Side-chain replacements in an antibody Fv against a DUF4242 domain-containing protein

The target is a bacterial DUF4242 domain-containing protein, possibly one domain of it: MPTFIIERDVPGADKLSQDDLCALSAKSNAVVADLGVPYTWITSYVAGDKLYCVHEAPSADVIREHAERGGFPANRITEVAAVIGPSTASQGRGK

The starting Fv, numbered sequentially along each chain (H: heavy, L: light; unprefixed residues are the target's), is: VH: EVQLVESGGGLVQPGGSLRLSCAASGFSFSVSEIHWVRQAPGKGLEWVAYIWVVFGRISYADSVKGRFTISADTSKNTAYLQMNSLRAEDTAVYYCARENLGGDDSSPLSFDYWGQGTLVTVSS VL: DIQMTQSPSSLSASVGDRVTITCRASQSKYISFAWYQQKPGKAPKLLIYSATSLQSGVPSRFSGSRSGTDFTLTISSLQPEDFATYYCQQKPSVRYITFGQGTKVEIK

In silico complex, binder last:
């Protein structure tokens, strides 16, 4: 199932309290539960005036439906081509 | 513990203006979705306006677009409905309501808490 | 856009009766659906959310069901405190809420 990065413009995102973030997370979980299709919220990063959310979904259209149903901004939706990290350097060449 | 208290209703002439307030307590206001719903005497419920405070997302019913403005002040935990160019058909009890986000007292995407309402009468 | 037809507009019933109220949405696509009870001079009270889920503190004689675009509120055995007006609510999109016109349940 494809993975997407969703950028969301949220003025003052890095000033949101833990209680605020808890409430937003609850809303996202409720919307995911009601979608009726495979959908996984992996993680979200709160940085500056943005949220960077990482979701797995069948398509970008499903990502947009989650945003529409929940009322979340979805300013840019990008499919993840690859995930790399320190161990990637050890994973064989030409594979 | 969750409370919503409307105020600012009263008698006003057609073409006049009035500002309603919805004072909130007992929940995280800055990320809340606040709605205004009105009910004309002897009539049903009519959704009026919506604000999701943190995202600045706003929406209006067609019947009030261009005349009503919803806003919020997070320092006061208060939502406002500025009503301009009032008409006789705007006469109603105005409720504010919280849309539940789906936490521990879960009833997501529905209005789990309502204020008591404030009466607006538009009459000559 | 999306319209709801709630029926009946009123009904008369006796204590102990089974009462059924229906809302029909003009579209099958929606975000949420709920039922509310309202007594005179009071704010609405949430009964059913997500079409079929019973709100905490609401008696089990209340139930909600869905078949396609038809949504039904049922009171299995009407009690004296159930004489009120009932409203369905649909959220067809994040930006829009619509209510049914209401059903007044009166004592027979």
């Amino acid at each position: 199932m494809p993975t997407f990065i969703i950028e969301r413009d949220v003025p003052g995102a890095d000033k949101l309290s833990q209680d605020d973030l808890c409430a937003l997370s609850a809303k996202s979980n409720a919307v995911v539960a009601d979608l009726g299709v495979p959908y996984t919220w992996i993680t979200s990063y709160v940085a500056g005036d943005k949220l960077y959310c990482v979701h797995e979904a069948p398509s970008a259209d499903v990502i947009r439906e989650h945003a529409e149903r929940g009322g979340f901004p979805a300013n840019r939706i990008t499919e993840v081509a690859a995930v790399i990290g320190p161990s990637t350097a050890s994973q064989g060449r030409g594979k | 513990e969750v409370q919503l208290v409307e105020s600012g209703g009263g008698l006003v002439q057609p073409g006049g203006s009035l500002r309603l307030s919805c004072a909130a307590s007992g929940f995280s206001f800055s990320v809340s979705e606040i709605h205004w719903v009105r009910q004309a005497p002897g009539k049903g419920l009519e959704w009026v306006a919506y604000i999701w405070v943190v995202f600045g997302r706003i929406s209006y019913a067609d019947s009030v677009k261009g005349r009503f403005t919803i806003s919020a002040d997070t320092s006061k935990n208060t939502a406002y409905l500025q009503m301009n160019s009032l008409r006789a058909e705007d006469t109603a009890v105005y409720y504010c309501a919280r849309e539940n986000l789906g936490g521990d007292d879960s009833s997501p995407l529905s209005f789990d808490y309502w204020g008591q309402g404030t009466l607006v009468t538009v009459s000559s | 856009d999306i319209q709801m037809t709630q029926s009946p507009s009123s009904l008369s019933a006796s204590v102990g009766d089974r009462v059924t109220i229906t809302c029909r949405a003009s579209q099958s696509k929606y975000i949420s659906f709920a039922w509310y009870q309202q007594k005179p001079g009071k704010a609405p009270k949430l009964l059913i959310y997500s079409a079929t889920s019973l709100q905490s503190g609401v008696p089990s004689r209340f139930s909600g069901s869905r078949s396609g675009t038809d949504f039904t509120l049922t009171i299995s055995s009407l009690q004296p405190e159930d004489f009120a007006t009932y409203y369905c609510q649909q959220k067809p999109s994040v930006r829009y809420i619509t209510f049914g016109q209401g059903t007044k349940v009166e004592i027979k």

All structures and binding outcomes here come from computational prediction, not measurement.

1. The first candidate changes L: serine 50 to histidine, in CDR-L2, where the serine only grazes Asp34. The calculation finds little difference, so the starting design remains the baseline. The histidine makes no lasting contact with the target, which suggests that this position lies at the margin of the interface.

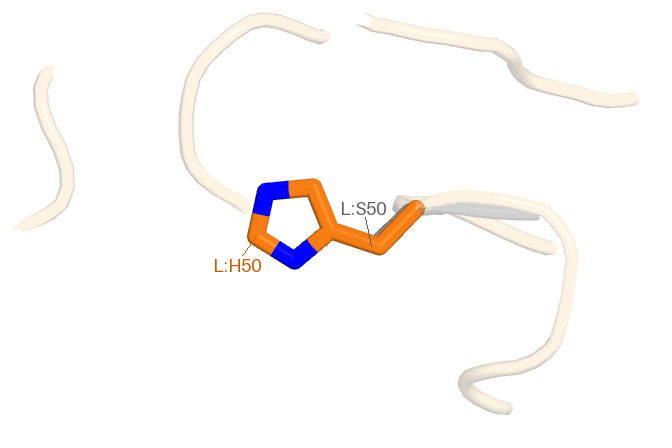
L: serine 50 to histidine, with the old binder overlaid on the new pose and no target residue near enough to draw; close-ups show old side chains gray, new ones orange and target residues blue. Only one of the repeated predictions is pictured each time, with dashes for its possible hydrogen bonds; the text goes by what most predictions agree on, which may be fewer bonds.

2. Next is H: valine 31 to tyrosine, in CDR-H1. The valine rests against Asp20 and Leu24 on a target helix. This candidate is strongly disfavored by the calculation and is dropped. No reliable pose emerges, so there are no new contacts to read, but a bulky ring plausibly cannot fit where valine meets the helix.

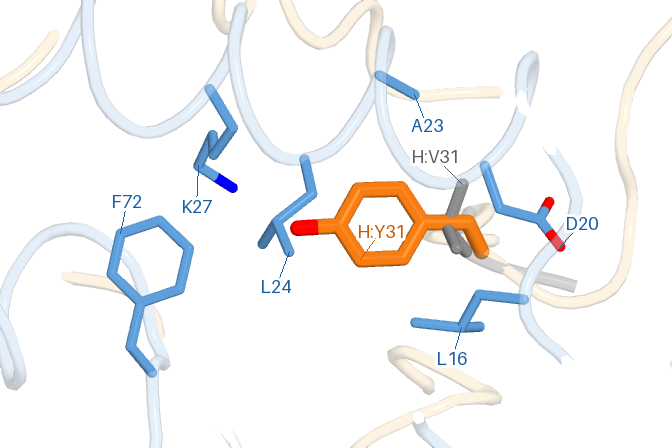
H: valine 31 to tyrosine, shown with target Asp20, Ala23, Leu24 and Lys27.

3. In CDR-L1, the replacement is L: isoleucine 31 to tyrosine. The isoleucine lies against Arg69 and hydrogen-bonds to it through its own backbone. Predicted affinity is essentially unchanged, and the baseline stays. Tyrosine still leans on Arg69 but loses the hydrogen bond, so the larger side chain seems to be accommodated without adding anything.

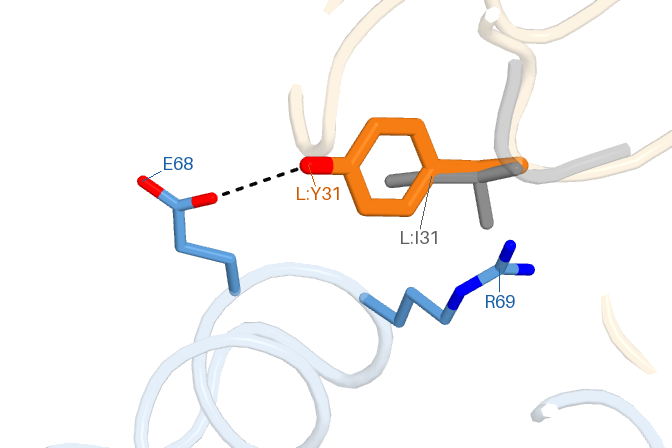
L: isoleucine 31 to tyrosine, beside target Glu68 and Arg69.

4. This candidate pairs H: leucine 101 to tyrosine (CDR-H3) with L: lysine 91 to arginine (CDR-L3). The leucine contacts Ala23 and Lys27 and shares a backbone hydrogen bond with the latter, while L:Lys91 sits near the like charge of Lys27. The pair is superior by the score and becomes the baseline. H:Tyr101 lies over Ala26 and Lys27, without the backbone bond in this pose. L:Arg91 remains near Lys27 but also hydrogen-bonds to the backbone of Arg69, and L:Arg95 gains a salt bridge to Glu68. A broad ring on the helix and arginine's longer reach could both help; their shares cannot be separated.

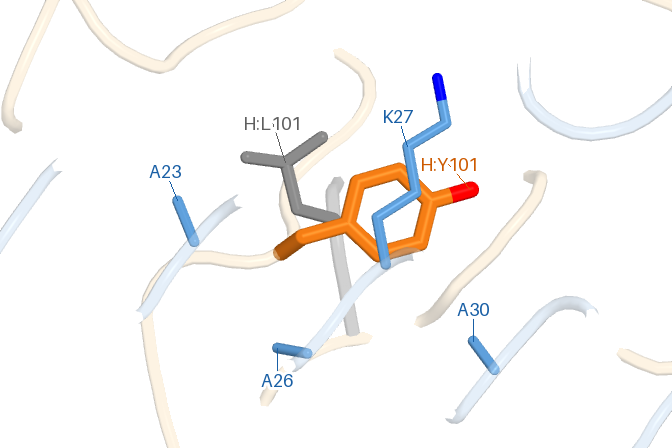
H: leucine 101 to tyrosine, with target Ala23, Ala26, Lys27 and Ala30.

5. The replacements are H: serine 30 to leucine (CDR-H1) and H: phenylalanine 55 to glutamate (CDR-H2). In the baseline, the serine just brushes Asp20, and the phenylalanine sits against Val10 and Leu24. The combination is computed to be highly unfavorable and is discarded. The complex cannot be modelled with confidence. Pressing a carboxylate against hydrophobic side chains is a likely cost, though the leucine may contribute too.

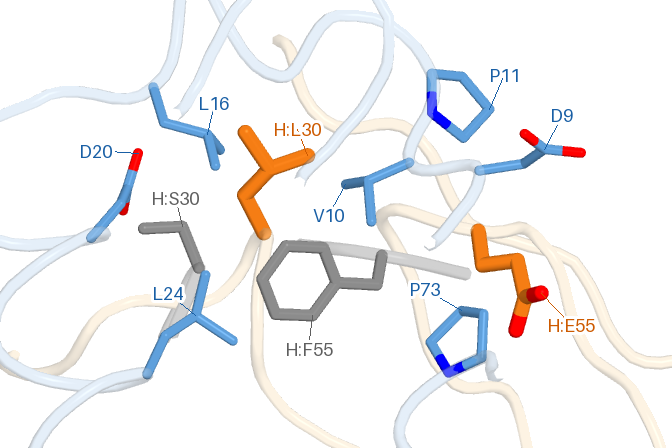
H: serine 30 to leucine and H: phenylalanine 55 to glutamate, near target Val10, Leu16, Asp20 and Leu24.

6. Here the change is H: tyrosine 101 to glutamate, replacing the ring that covers Ala26 and Lys27. Predicted affinity is lower, so tyrosine stays. Glutamate touches Ala23 and makes a backbone hydrogen bond with Lys27, but forms no salt bridge to it, and H:Leu109 loses contact with Asp34. Despite the nearby lysine, this alanine-rich helix face appears to prefer a nonpolar surface to a charge.

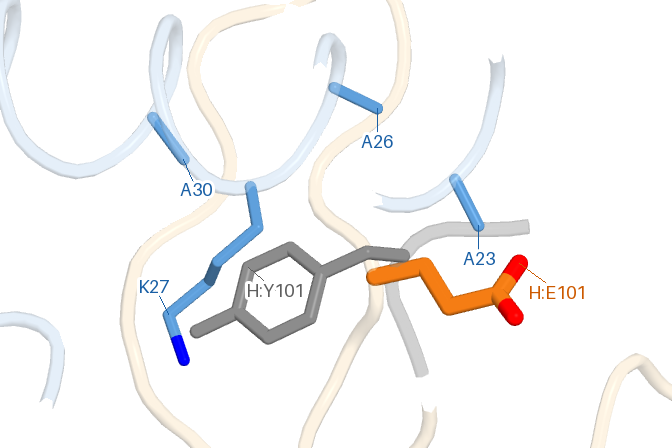
H: tyrosine 101 to glutamate, with target Ala23, Ala26, Lys27 and Ala30.

7. Two CDR-H1 replacements come together: H: valine 31 to leucine and H: glutamate 33 to isoleucine. The valine contacts Asp20, and the glutamate forms a salt bridge with Lys27. The candidate is far inferior by the score and is not kept. Its placement on the target is uncertain. Isoleucine cannot balance the lysine's charge, and leucine may crowd the helix as tyrosine seems to, so either could be responsible.

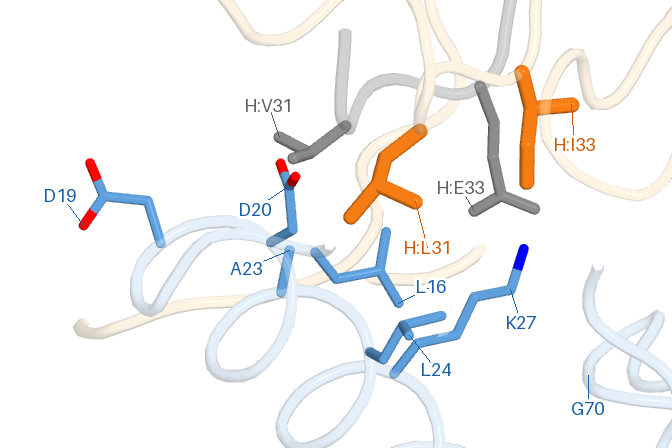
H: valine 31 to leucine and H: glutamate 33 to isoleucine, around target Asp20, Leu24 and Lys27.

8. This candidate combines L: lysine 29 to histidine (CDR-L1) with L: arginine 95 to glycine (CDR-L3). The lysine has no persistent target contact, whereas the arginine pairs with Glu68. The calculation disfavors the result, and the baseline holds. Neither new residue engages the target. L:Arg91 also loses its hydrogen bond to the Arg69 backbone, although L:Ile31 settles against Arg69. The missing salt bridge, perhaps with a looser loop at the glycine, is the likelier cause, but it is not tested alone.

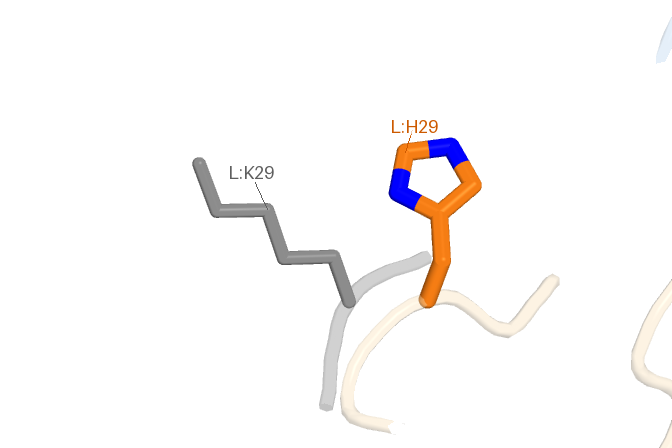
L: lysine 29 to histidine, with the old binder overlaid on the new pose and no target residue within drawing range.

9. Now the replacements are H: serine 30 to arginine and L: isoleucine 31 to asparagine. Both old residues make only glancing contact, the serine with Asp20 and the isoleucine with Asp34 and Arg69. Predicted affinity is higher, and both carry forward in the new baseline. H:Arg30 lies along Leu16 and hydrogen-bonds to the backbone of Gly12, while the backbone of L:Asn31 bonds to Asp34. H:Arg57 gains a salt bridge to Glu68, and L:Tyr30 trades its backbone bond to Arg69 for packing against it and a hydrogen bond to Glu65. The gain probably reflects better use of both interface edges, with neither replacement credited alone.

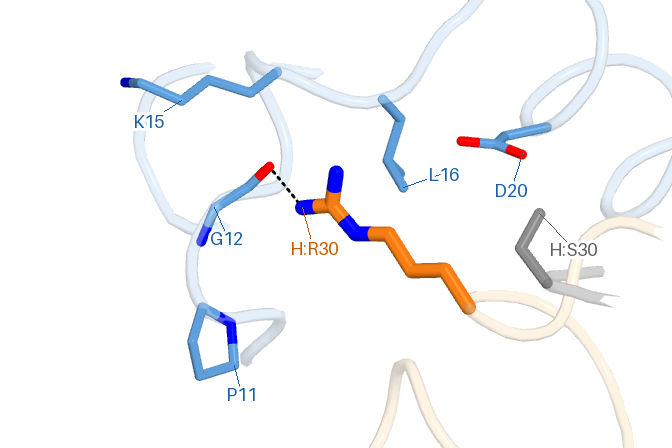
H: serine 30 to arginine, with target Gly12, Lys15, Leu16 and Asp20.

10. In CDR-H2, the change is H: tryptophan 52 to phenylalanine. The tryptophan is centrally placed, touching Leu24, Lys27, Gly70, Gly71 and Phe72. This candidate is strongly favored by the calculation and becomes the baseline. Phenylalanine keeps Leu24, Gly70 and Gly71 but no longer reaches Lys27 or Phe72. H:Leu109 also leaves Lys27, and L:Ser32 loses a hydrogen bond to Asp34. These losses do not explain the gain. One possibility is that the smaller ring seats more easily against the glycines.

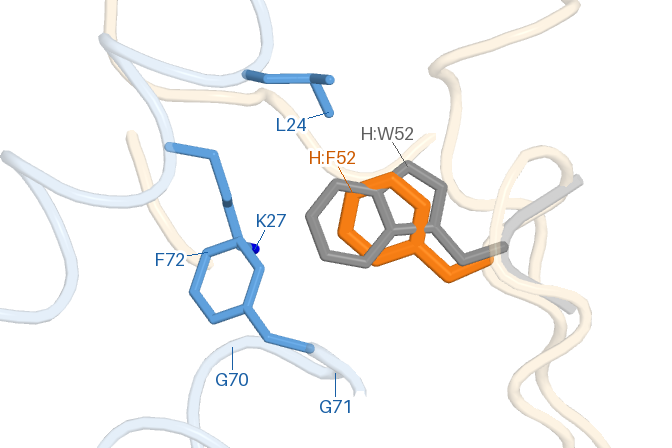
H: tryptophan 52 to phenylalanine, among target Leu24, Lys27, Gly70, Gly71 and Phe72.

11. Nearby, the replacement is H: phenylalanine 55 to tyrosine. The phenylalanine occupies a hydrophobic patch formed by Val10, Leu24, Phe72 and Pro73. By the score the two are about level, so phenylalanine remains. Tyrosine touches the same residues and its hydroxyl gains no hydrogen bond to the target, suggesting that the shared ring does the work.

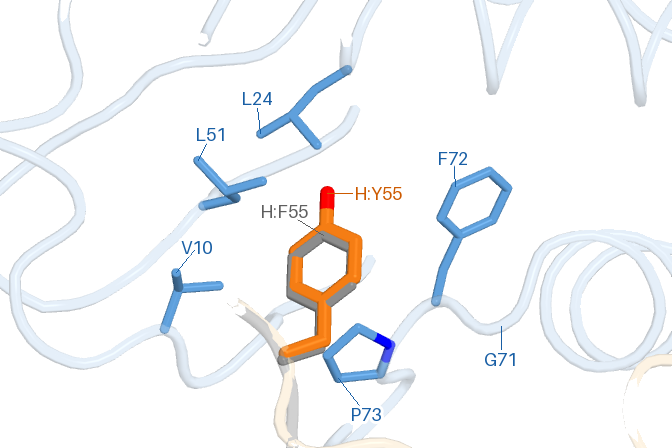
H: phenylalanine 55 to tyrosine, against target Val10, Leu24, Phe72 and Pro73.

12. This candidate makes H: phenylalanine 52 to glutamine and H: phenylalanine 55 to serine. The first ring covers Leu24, Gly70 and Gly71, and the second covers Val10, Leu24, Phe72 and Pro73. Predicted affinity is much lower, and both rings are retained. Glutamine merely skims the stretch from Gly70 to Pro73, and serine keeps only Pro73. A new hydrogen bond from H:Arg57 to the Phe72 backbone apparently cannot make up for the lost hydrophobic packing on Val10 and Leu24.

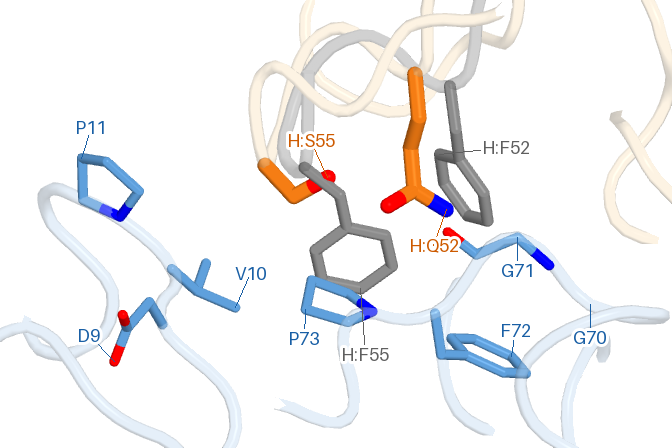
H: phenylalanine 52 to glutamine and H: phenylalanine 55 to serine, with target Val10, Gly70, Gly71, Phe72 and Pro73.

13. Next come H: phenylalanine 55 to leucine and, in CDR-H3, H: glycine 102 to glutamine. The phenylalanine fills its hydrophobic patch, while the glycine scarcely meets Ala26. The pair is computed to be very unfavorable and is set aside. Leucine holds Val10, Leu24 and Phe72 but misses Pro73, and glutamine only grazes Asp19. CDR-H1 contacts change as well: H:Arg30 leaves Gly12 and Leu16 for a salt bridge with Asp20, H:Ser28 loses its bond to Asp20, and H:Val31 picks up Ala23. Leucine may underfill the patch, or the loop may need glycine's flexibility.

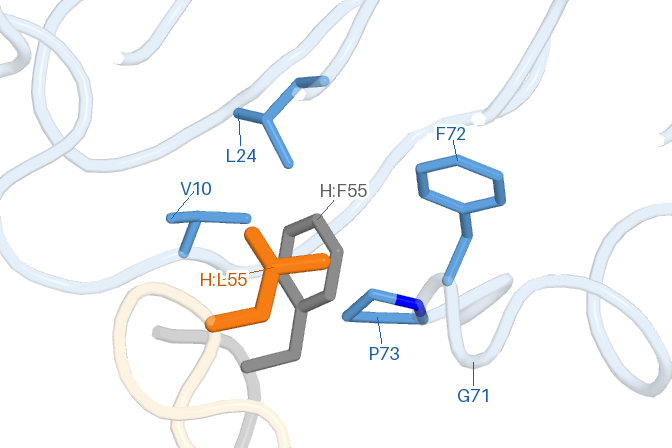
H: phenylalanine 55 to leucine, with target Val10, Leu24, Phe72 and Pro73.

14. The replacements are H: serine 28 to asparagine (CDR-H1) and H: tyrosine 101 to phenylalanine. The serine hydrogen-bonds to Asp20. In the current baseline the tyrosine rests on Ala23 and Ala26, with a backbone bond to Lys27. The calculation shows no clear preference, and the baseline stands. Asparagine bonds to Asp19 and Asp20, and phenylalanine contacts Ala23 and Lys27 without the backbone bond. H:Arg30 again swaps Gly12 and Leu16 for Asp20, and L:Ser32 gains a bond to Asp34. The tyrosine hydroxyl looks dispensable, unless opposing effects cancel.

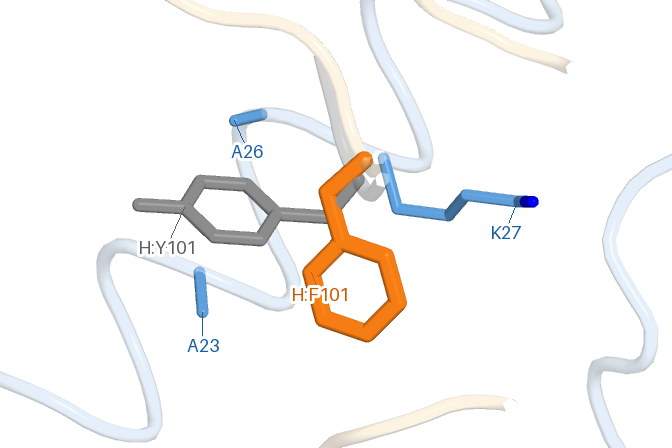
H: tyrosine 101 to phenylalanine, over target Ala23, Ala26 and Lys27.

15. In CDR-L1, the change is L: lysine 29 to isoleucine. In this baseline the lysine forms a salt bridge with Glu65. Predicted affinity hardly moves, and lysine is kept. Isoleucine has no stable target contact. L:Ser32 and L:Pro92 lose hydrogen bonds to Arg69, but L:Arg91 escapes that residue's like charge, and L:Ser32 and H:Leu109 gain contacts with Asp34. The salt bridge is probably worth little, or is offset by these adjustments.

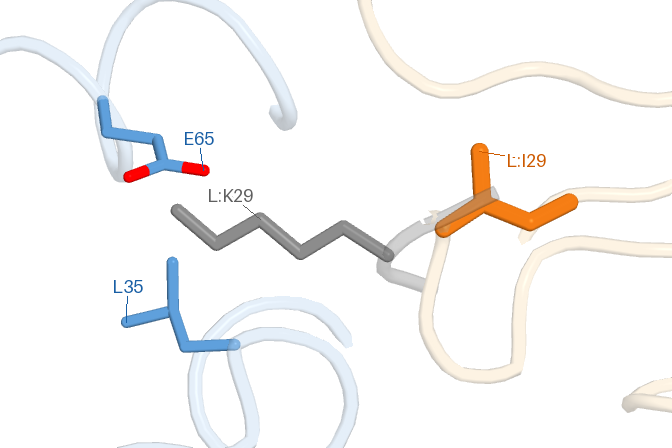
L: lysine 29 to isoleucine, near target Leu35 and Glu65.

The best design overall is candidate 10, which is far superior to the start by the score and has a confidently predicted interface. It carries H:Arg30, H:Phe52, H:Tyr101, L:Asn31 and L:Arg91.

Its sequence is: VH: EVQLVESGGGLVQPGGSLRLSCAASGFSFRVSEIHWVRQAPGKGLEWVAYIFVVFGRISYADSVKGRFTISADTSKNTAYLQMNSLRAEDTAVYYCARENYGGDDSSPLSFDYWGQGTLVTVSS VL: DIQMTQSPSSLSASVGDRVTITCRASQSKYNSFAWYQQKPGKAPKLLIYSATSLQSGVPSRFSGSRSGTDFTLTISSLQPEDFATYYCQQRPSVRYITFGQGTKVEIK

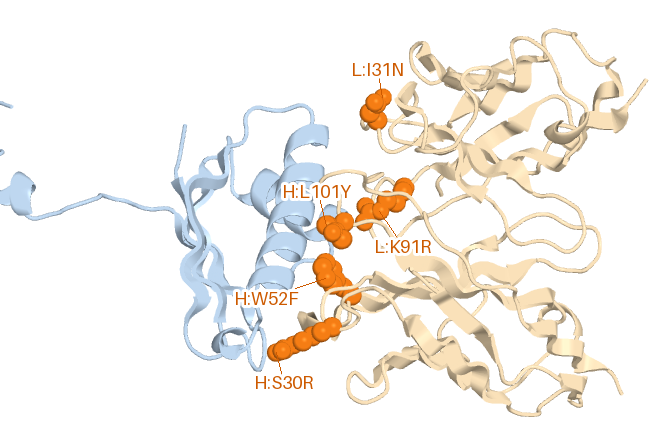
The whole final complex, with the target pale blue, the binder pale orange and side chains that differ from the start as orange spheres.

For this target, the predictions favor an aromatic core in CDR-H2. At H:52, over Leu24, Gly70 and Gly71, phenylalanine is much preferred to tryptophan. At H:55, phenylalanine or tyrosine suits the patch of Val10, Leu24, Phe72 and Pro73. Every candidate lacking a ring there is strongly disfavored, though each also carries another replacement. On the neighboring helix, the calculations favor a compact valine at H:31 and a ring at H:101.

Around that core, the favored design meets Lys27 with H:Glu33 and H:Glu99, and Glu68 with H:Arg57 and L:Arg95. H:Arg30 and L:Arg91 hydrogen-bond to the target backbone, and L:Asn31 sits by Asp34, though all of these arrive in paired replacements. L:29 and L:50 appear tolerant of change. The predictions argue against bulk at H:31, a negative charge at H:101 and polar replacements for the CDR-H2 rings, and more tentatively against giving up H:Glu33, H:Gly102 or L:Arg95.